Target, a 4Fe-4S ferredoxin-type domain-containing protein from Sporomusa: MEKQTSPNYQKPKVLKYLCKTCSKCILICPSEAINYENDNKAFIDTKLCTACGTCKHICPEYAIRSM

Starting design, a 92-residue minibinder: SSMADVVLDALEELLKSKKTPKAIKKFARKIIRETRELAKKPNATDDDFNDLAAKFVMFANKYAKKNPELKEEADEAIRKVRRRVAPAILAQ

Folding the sequences together gives this model.
């Protein structure tokens, strides 16, 4: 089982009702942790996410929040 | 702008690969045309070009879902574009 990394920073999630499906977060994620789900909204796979925060800064709708 | 060149270089690389699915190459050619037209406009921003790269990624992801036998090739096309484009976005 993958050990959970617990930096002081929580891994982000996408508030789907704000997501406009622009793909910028998918494009820039350095660990390739972000893909679309069946609803065409971005989803962050916490097993791959390194909690770098880059996607939060790129999202024009500010849909990506720390949990 | 330099962002236009990054997007063009990334997509033109895909056109040279035998592994990239034909439908993805067709859409890449569409985005190449749109990028060149946008680059002629004096008010084009880096974010406009980021949007074009993201549009390609959206298409390739949808293609991978609809064509599971070509999913690996579609995902590799996405990775190739991301490898060139993401560093340039982060440098903005």
């Amino acid at each position: 089982m993958e050990k959970q990394t617990s930096p002081n920073y929580q891994k982000p999630k996408v508030l789907k009702y704000l997501c406009k499906t622009c793909s910028k977060c998918i494009l820039i994620c350095p660990s390739e942790a972000i893909n679309y789900e069946n609803d065409n909204k971005a989803f962050i796979d916490t097993k791959l996410c390194t909690a770098c925060g880059t996607c939060k800064h790129i999202c024009p709708e500010y849909a990506i929040r720390s949990m | 702008s330099s962002m236009a060149d990054v997007v063009l270089d990334a997509l033109e690389e895909l056109l040279k690969s035998k592994k990239t699915p034909k439908a993805i190459k067709k859409f890449a050619r569409k985005i190449i045309r749109e990028t060149r037209e946008l680059a002629k406009k004096p008010n084009a921003t880096d974010d406009d070009f980021n949007d074009l790269a993201a549009k390609f990624v959206m298409f390739a992801n949808k293609y991978a879902k609809k064509n599971p036998e070509l999913k690996e090739e579609a995902d590799e096309a996405i990775r190739k574009v991301r490898r060139r484009v993401a560093p340039a976005i982060l440098a903005q």

The site combines a hydrophobic patch (target Ile26, Leu27, Ile28 and Tyr36) with two charged residues, target Lys24 and Glu32. On binder helix 3, Asp47 and Asp51 form salt bridges with that lysine, while Ala54 and Val57 lie against target Ser23 and its neighbours. On helix 4, Arg79 and Arg82 reach the glutamate, Val85 meets target Leu27, and Ala86 and Ile89 cover target Ile28. Every structure and binding effect described here is computed, not measured.

The first trial, Asn50Glu/Arg82Tyr, is predicted to weaken binding. In the starting binder, Asn50 only grazes target Lys24 and Leu27, while Arg82 rests on target Leu27 and Glu32. The variant cannot be placed reliably on the target. Losing a positive charge beside the glutamate may matter, though either substitution could be responsible.

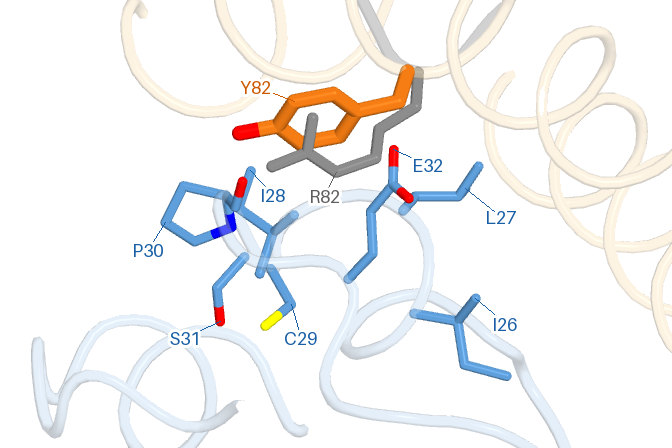
Arg82Tyr, with the old side chain in gray, the new one in orange, and target residues including Leu27 and Glu32 in blue. Dashes in these pictures mark polar contacts in a single prediction; the text counts only contacts that most of the models share.

With Asp47Lys, computed binding stays about level, and the starting design is retained. The salt bridge to target Lys24 gives way to packing against target Cys22, and binder Lys65 loses its hydrogen bond to the backbone of target Glu37. Either these polar contacts are worth little or the new packing offsets them.

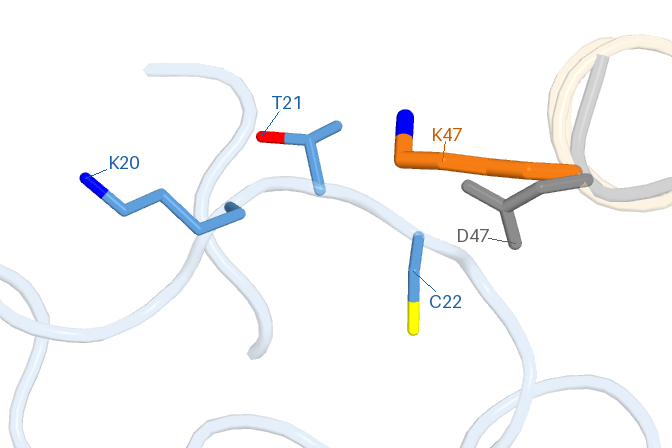
Asp47Lys beside target Lys20, Thr21 and Cys22.

Next comes Ala54Val/Val85Ala/Ile89Trp, and predicted affinity decreases. The original residues touch target Ser23 and Lys24, Leu27, and Ile28, respectively. All three positions remain hydrophobic, so the trouble may be shape, but there is no dependable model of the complex to check.

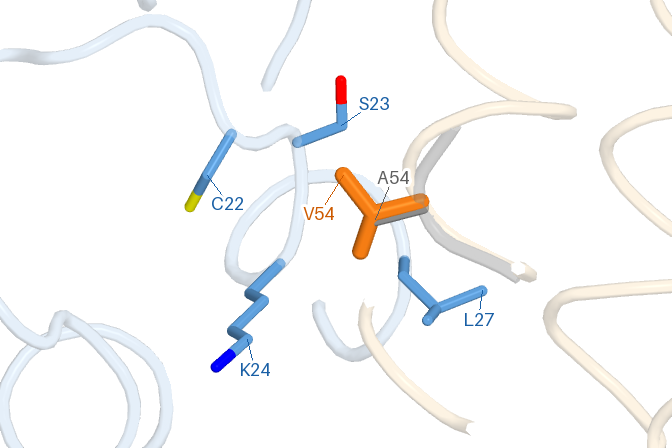
Ala54Val near target Ser23, Lys24 and Leu27.

Asp51His/Ala54Leu is predicted to strengthen binding and becomes the best design so far. The binder shifts on the target. Where Ala54 reached target Ser23 and Lys24, leucine spans Ser23, Ile26, Leu27 and Tyr36. His51 trades the aspartate's salt bridge for a hydrogen bond to the backbone of target Thr21.

Elsewhere, binder Asn50 settles onto target Leu27, and binder Ile89 picks up target Lys24 and Ile58, while the binder's Asp47 salt bridge and Lys65 hydrogen bond disappear. Burying more hydrophobic surface plausibly outweighs the lost polar contacts, although neither substitution is tested alone.

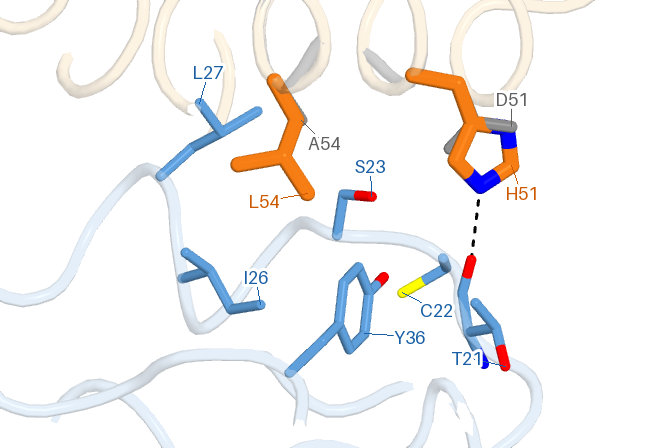
Asp51His and Ala54Leu with target Thr21, Ser23, Ile26, Leu27 and Tyr36.

On this new background, Arg82Leu/Ala86Val/Ile89Asp sends computed binding sharply down. In the best design so far, Arg82 hydrogen-bonds to the backbone of target Ile26 and Cys29 and forms a salt bridge with target Glu32. Leucine can do neither. Valine adds bulk against target Ile28, and aspartate puts a charge where Ile89 meets target Leu27, Ile28 and Ile58. Any of these could explain why no clear binding mode emerges.

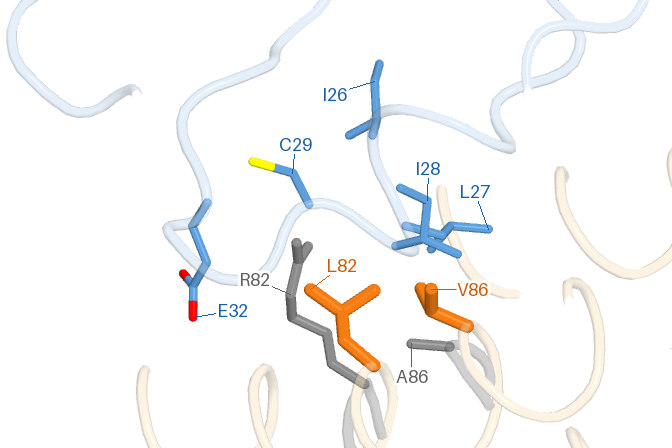
Arg82Leu and Ala86Val facing target Ile26, Ile28, Cys29 and Glu32.

Arg82Met/Ala86Glu/Leu90Met is predicted to diminish binding greatly, and the variant's placement is uncertain. Methionine is long and flexible like arginine but lacks its charge and side-chain hydrogen-bond donors. Binder Ala86 and Leu90 both sit against target Ile28, probably a poor neighbour for the incoming glutamate.

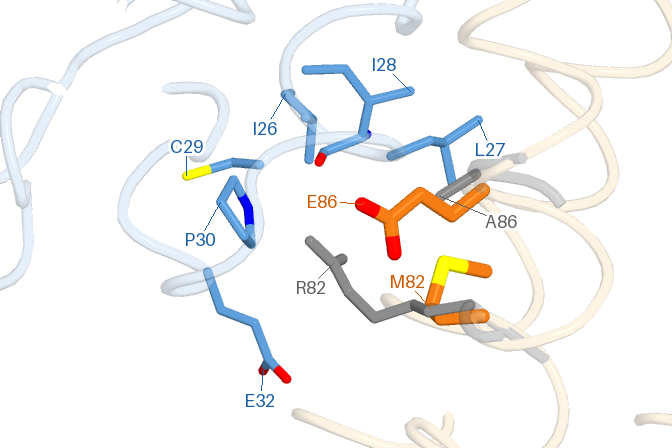
Arg82Met and Ala86Glu near target Ile26, Ile28 and Glu32.

For Asp47Glu/Leu54Val/Arg82Leu, predicted affinity decreases steeply, with no trustworthy pose. Binder Asp47 hardly reaches the target, so the other two changes are likelier causes. Valine is shorter than the leucine that extends to target Tyr36, and position 82 again loses its polar group.

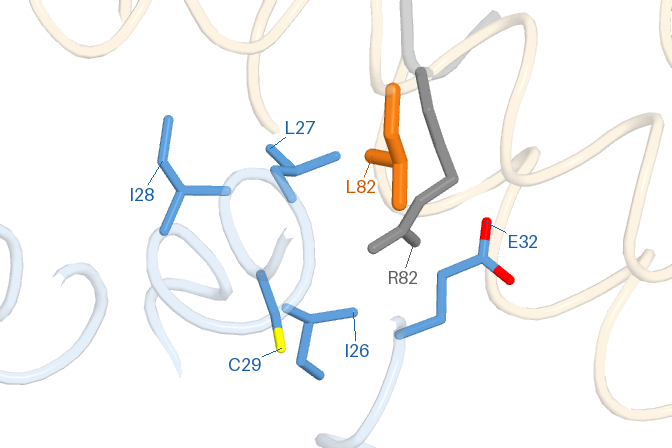
Arg82Leu alongside target Ile26 through Cys29 and Glu32.

Leu54Pro/Arg82Ala/Ala86Met is predicted to weaken binding severely. The bound arrangement is unresolved, but chemistry suggests several reasons. Proline gives up the leucine's packing and may distort helix 3, alanine cannot reach the arginine's partners, and methionine may crowd target Ile28.

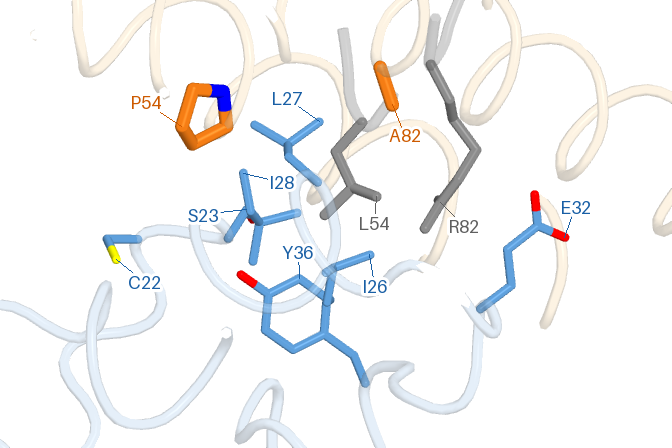
Leu54Pro and Arg82Ala with target Ser23, Ile26, Leu27, Glu32 and Tyr36.

With Leu54Lys/Arg79Ser/Val85Glu, computed binding goes far down, and no convincing complex is found. Binder Arg79 only brushes target Glu32, whereas Leu54 and Val85 both cover target Leu27. Burying charges there would mean stripping away their water, a likely penalty.

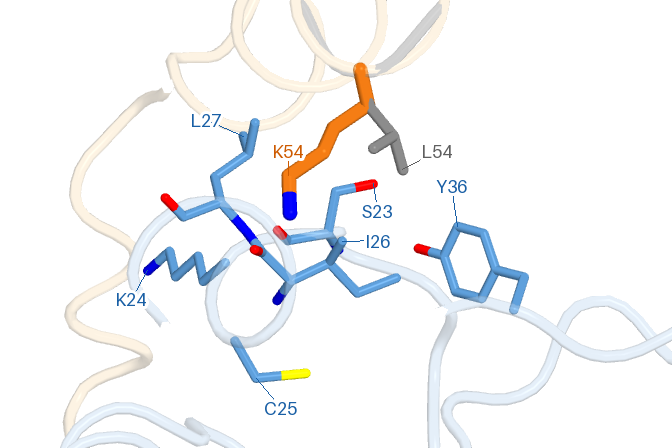
Leu54Lys among target Ser23, Ile26, Leu27 and Tyr36.

The single substitution Val57Ile is predicted to boost binding and is carried forward. Since the pose shifted, binder Val57 has had no consistent target contact, and isoleucine only just reaches target Leu27. The contacts explain little, though better packing within the binder is one possibility.

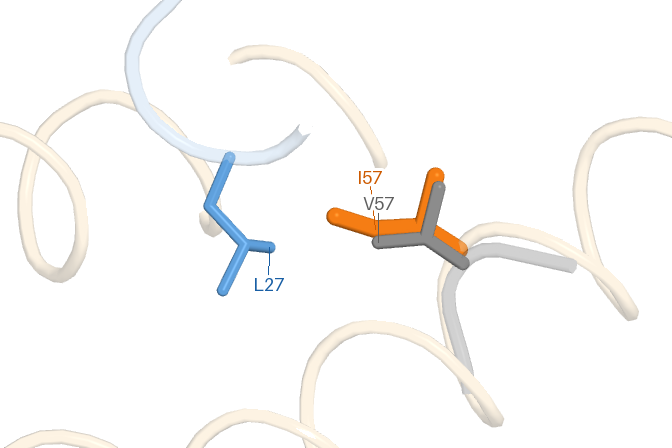
Val57Ile and target Leu27.

Adding Asn50Tyr/His51Lys/Ala86Arg makes predicted affinity decrease sharply. Tyr50 keeps the contact with target Leu27 and adds Lys24, but Lys51 loses the histidine's hydrogen bond and merely skims target Thr21 and Ser23. Arg86 still meets target Ile28, now placing a large charged group by a hydrophobic one. These costs may outweigh anything the tyrosine offers.

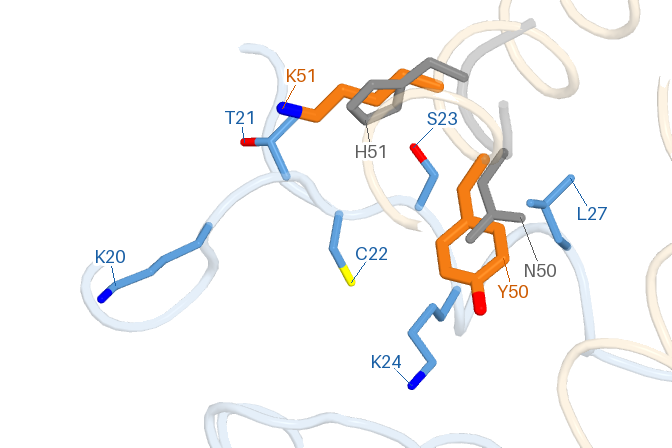
Asn50Tyr and His51Lys near target Thr21, Ser23, Lys24 and Leu27.

Leu54Gly/Arg82Tyr/Ile89Leu takes computed binding down a long way and leaves the pose undetermined. Glycine removes the side chain covering target Ile26, Leu27 and Tyr36, and it tends to loosen helices. Tyrosine is unlikely to replace Arg82, which here bonds to the backbone of target Ile26 and Leu27 and pairs with Glu32. Leucine also alters the shape presented to target Ile28 and Ile58.

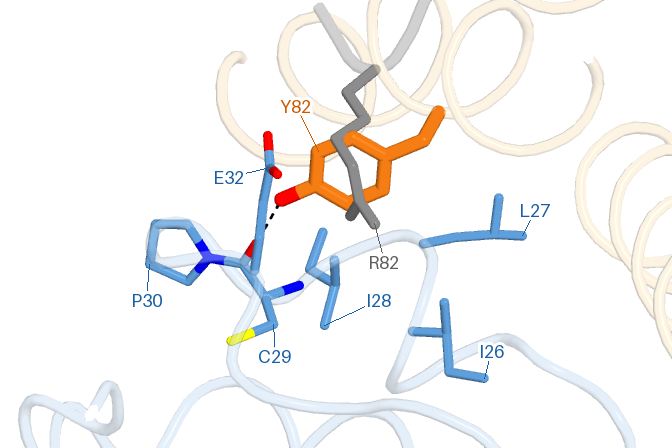
Arg82Tyr beside target Ile26, Leu27 and Glu32.

With Asp75Arg/Arg79His/Lys80Ala, predicted affinity increases, and all three substitutions are kept. Asp75 had no stable partner on the target, but arginine forms a salt bridge with target Glu32. His79 turns a marginal contact with the same glutamate into a hydrogen bond, while position 80 stays out of the interface. Better pairing with this acidic residue is the likely explanation.

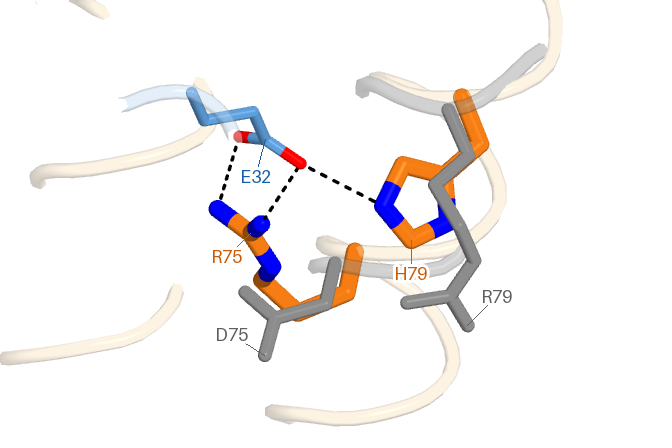
Asp75Arg and Arg79His with target Glu32.

Arg75Lys/Ile89Phe is predicted to diminish binding drastically, with no reliable docked structure. Lysine retains the charge but lacks the forked group with which arginine can grip target Glu32. Phenylalanine may be too bulky for the place Ile89 occupies among target Lys24, Leu27, Ile28 and Ile58. The two effects cannot be separated.

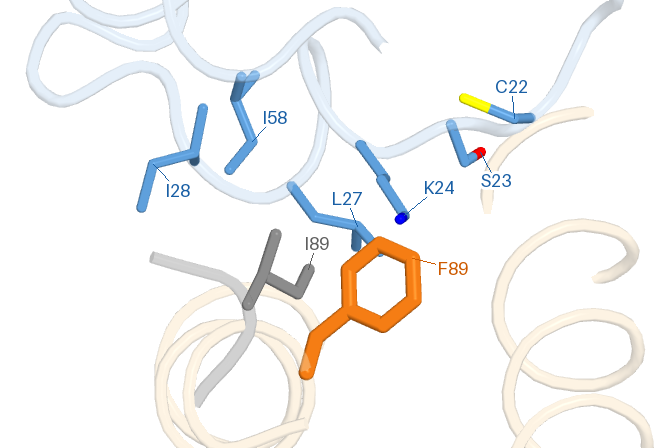
Ile89Phe among target Lys24, Leu27, Ile28 and Ile58.

After Glu72Lys/Glu73Pro/Gln92Ser, computed binding goes up, making this the best design so far. None of these positions holds a lasting target contact before or after. Binder Arg82 regains the salt bridge to target Glu32 seen in earlier designs. The effect may be indirect, perhaps through reduced negative charge or altered geometry in helix 4.

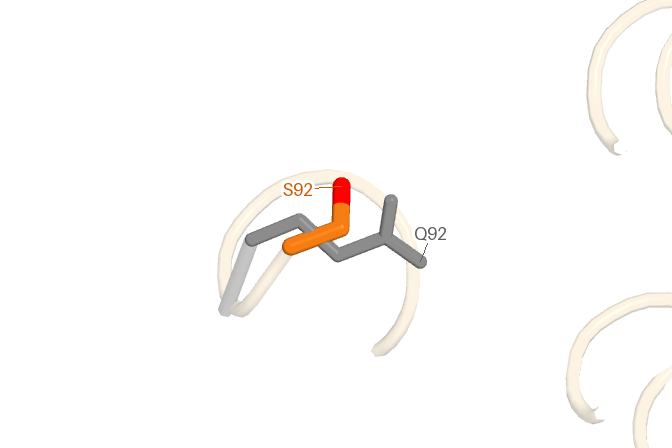
Gln92Ser, with no target residue near enough to be drawn.

Ile89Leu/Leu90Phe is predicted to weaken binding. Leu89 keeps the isoleucine's partners, and Phe90 adds target Ile58 to its contact with Ile28. However, binder Val85 loses target Leu27 and binder Ala86 loses target Ile28, suggesting that the new side chains ease the preceding helical turn off the surface.

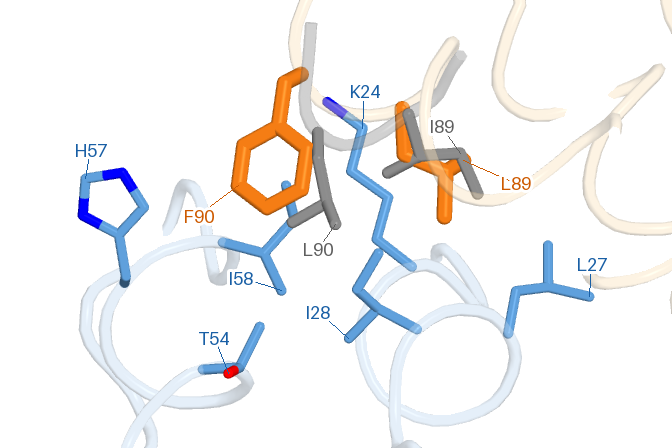
Ile89Leu and Leu90Phe near target Lys24, Leu27, Ile28 and Ile58.

The best design overall carries Asp51His/Ala54Leu/Val57Ile/Glu72Lys/Glu73Pro/Asp75Arg/Arg79His/Lys80Ala/Gln92Ser. Its interface is modelled with confidence, and its predicted binding is far stronger than that of the starting design.

Final sequence: SSMADVVLDALEELLKSKKTPKAIKKFARKIIRETRELAKKPNATDDDFNHLALKFIMFANKYAKKNPELKKPAREAIHAVRRRVAPAILAS

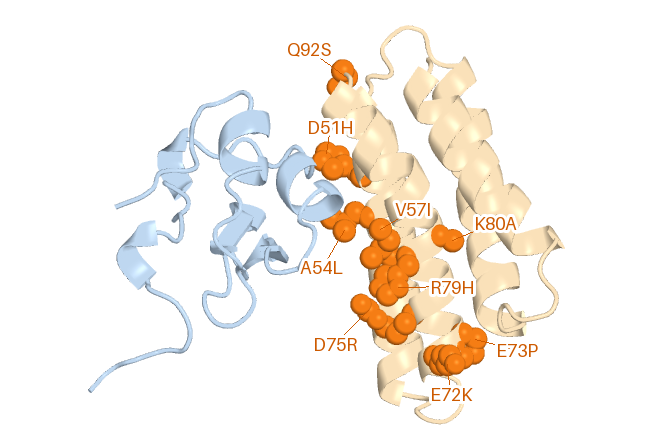
The whole final complex, with the target in pale blue, the binder in pale orange, and side chains that differ from the start as orange spheres.

Against this target, the predictions favor closely fitted aliphatic side chains on the hydrophobic patch. Binder Leu54 covers target Ile26, Leu27 and Tyr36, while binder Val85, Ala86, Ile89 and Leu90 together cover target Leu27, Ile28 and Ile58. Isoleucine is preferred to valine at binder position 57, the only gain traced to a single substitution.

Around that patch, the favored polar contacts are binder His51 to the backbone of target Thr21, and binder Arg82 to the backbone of target Ile26 and Leu27. Binder Arg75 and Arg82 both pair with target Glu32.

The predictions argue against replacing binder Arg82, shrinking Leu54, placing charges at 54, 85, 86 or 89, or putting aromatic bulk at 89 or 90. Every variant with one of these changes has weaker computed binding, although each also carries other substitutions, so the individual cautions remain inferences.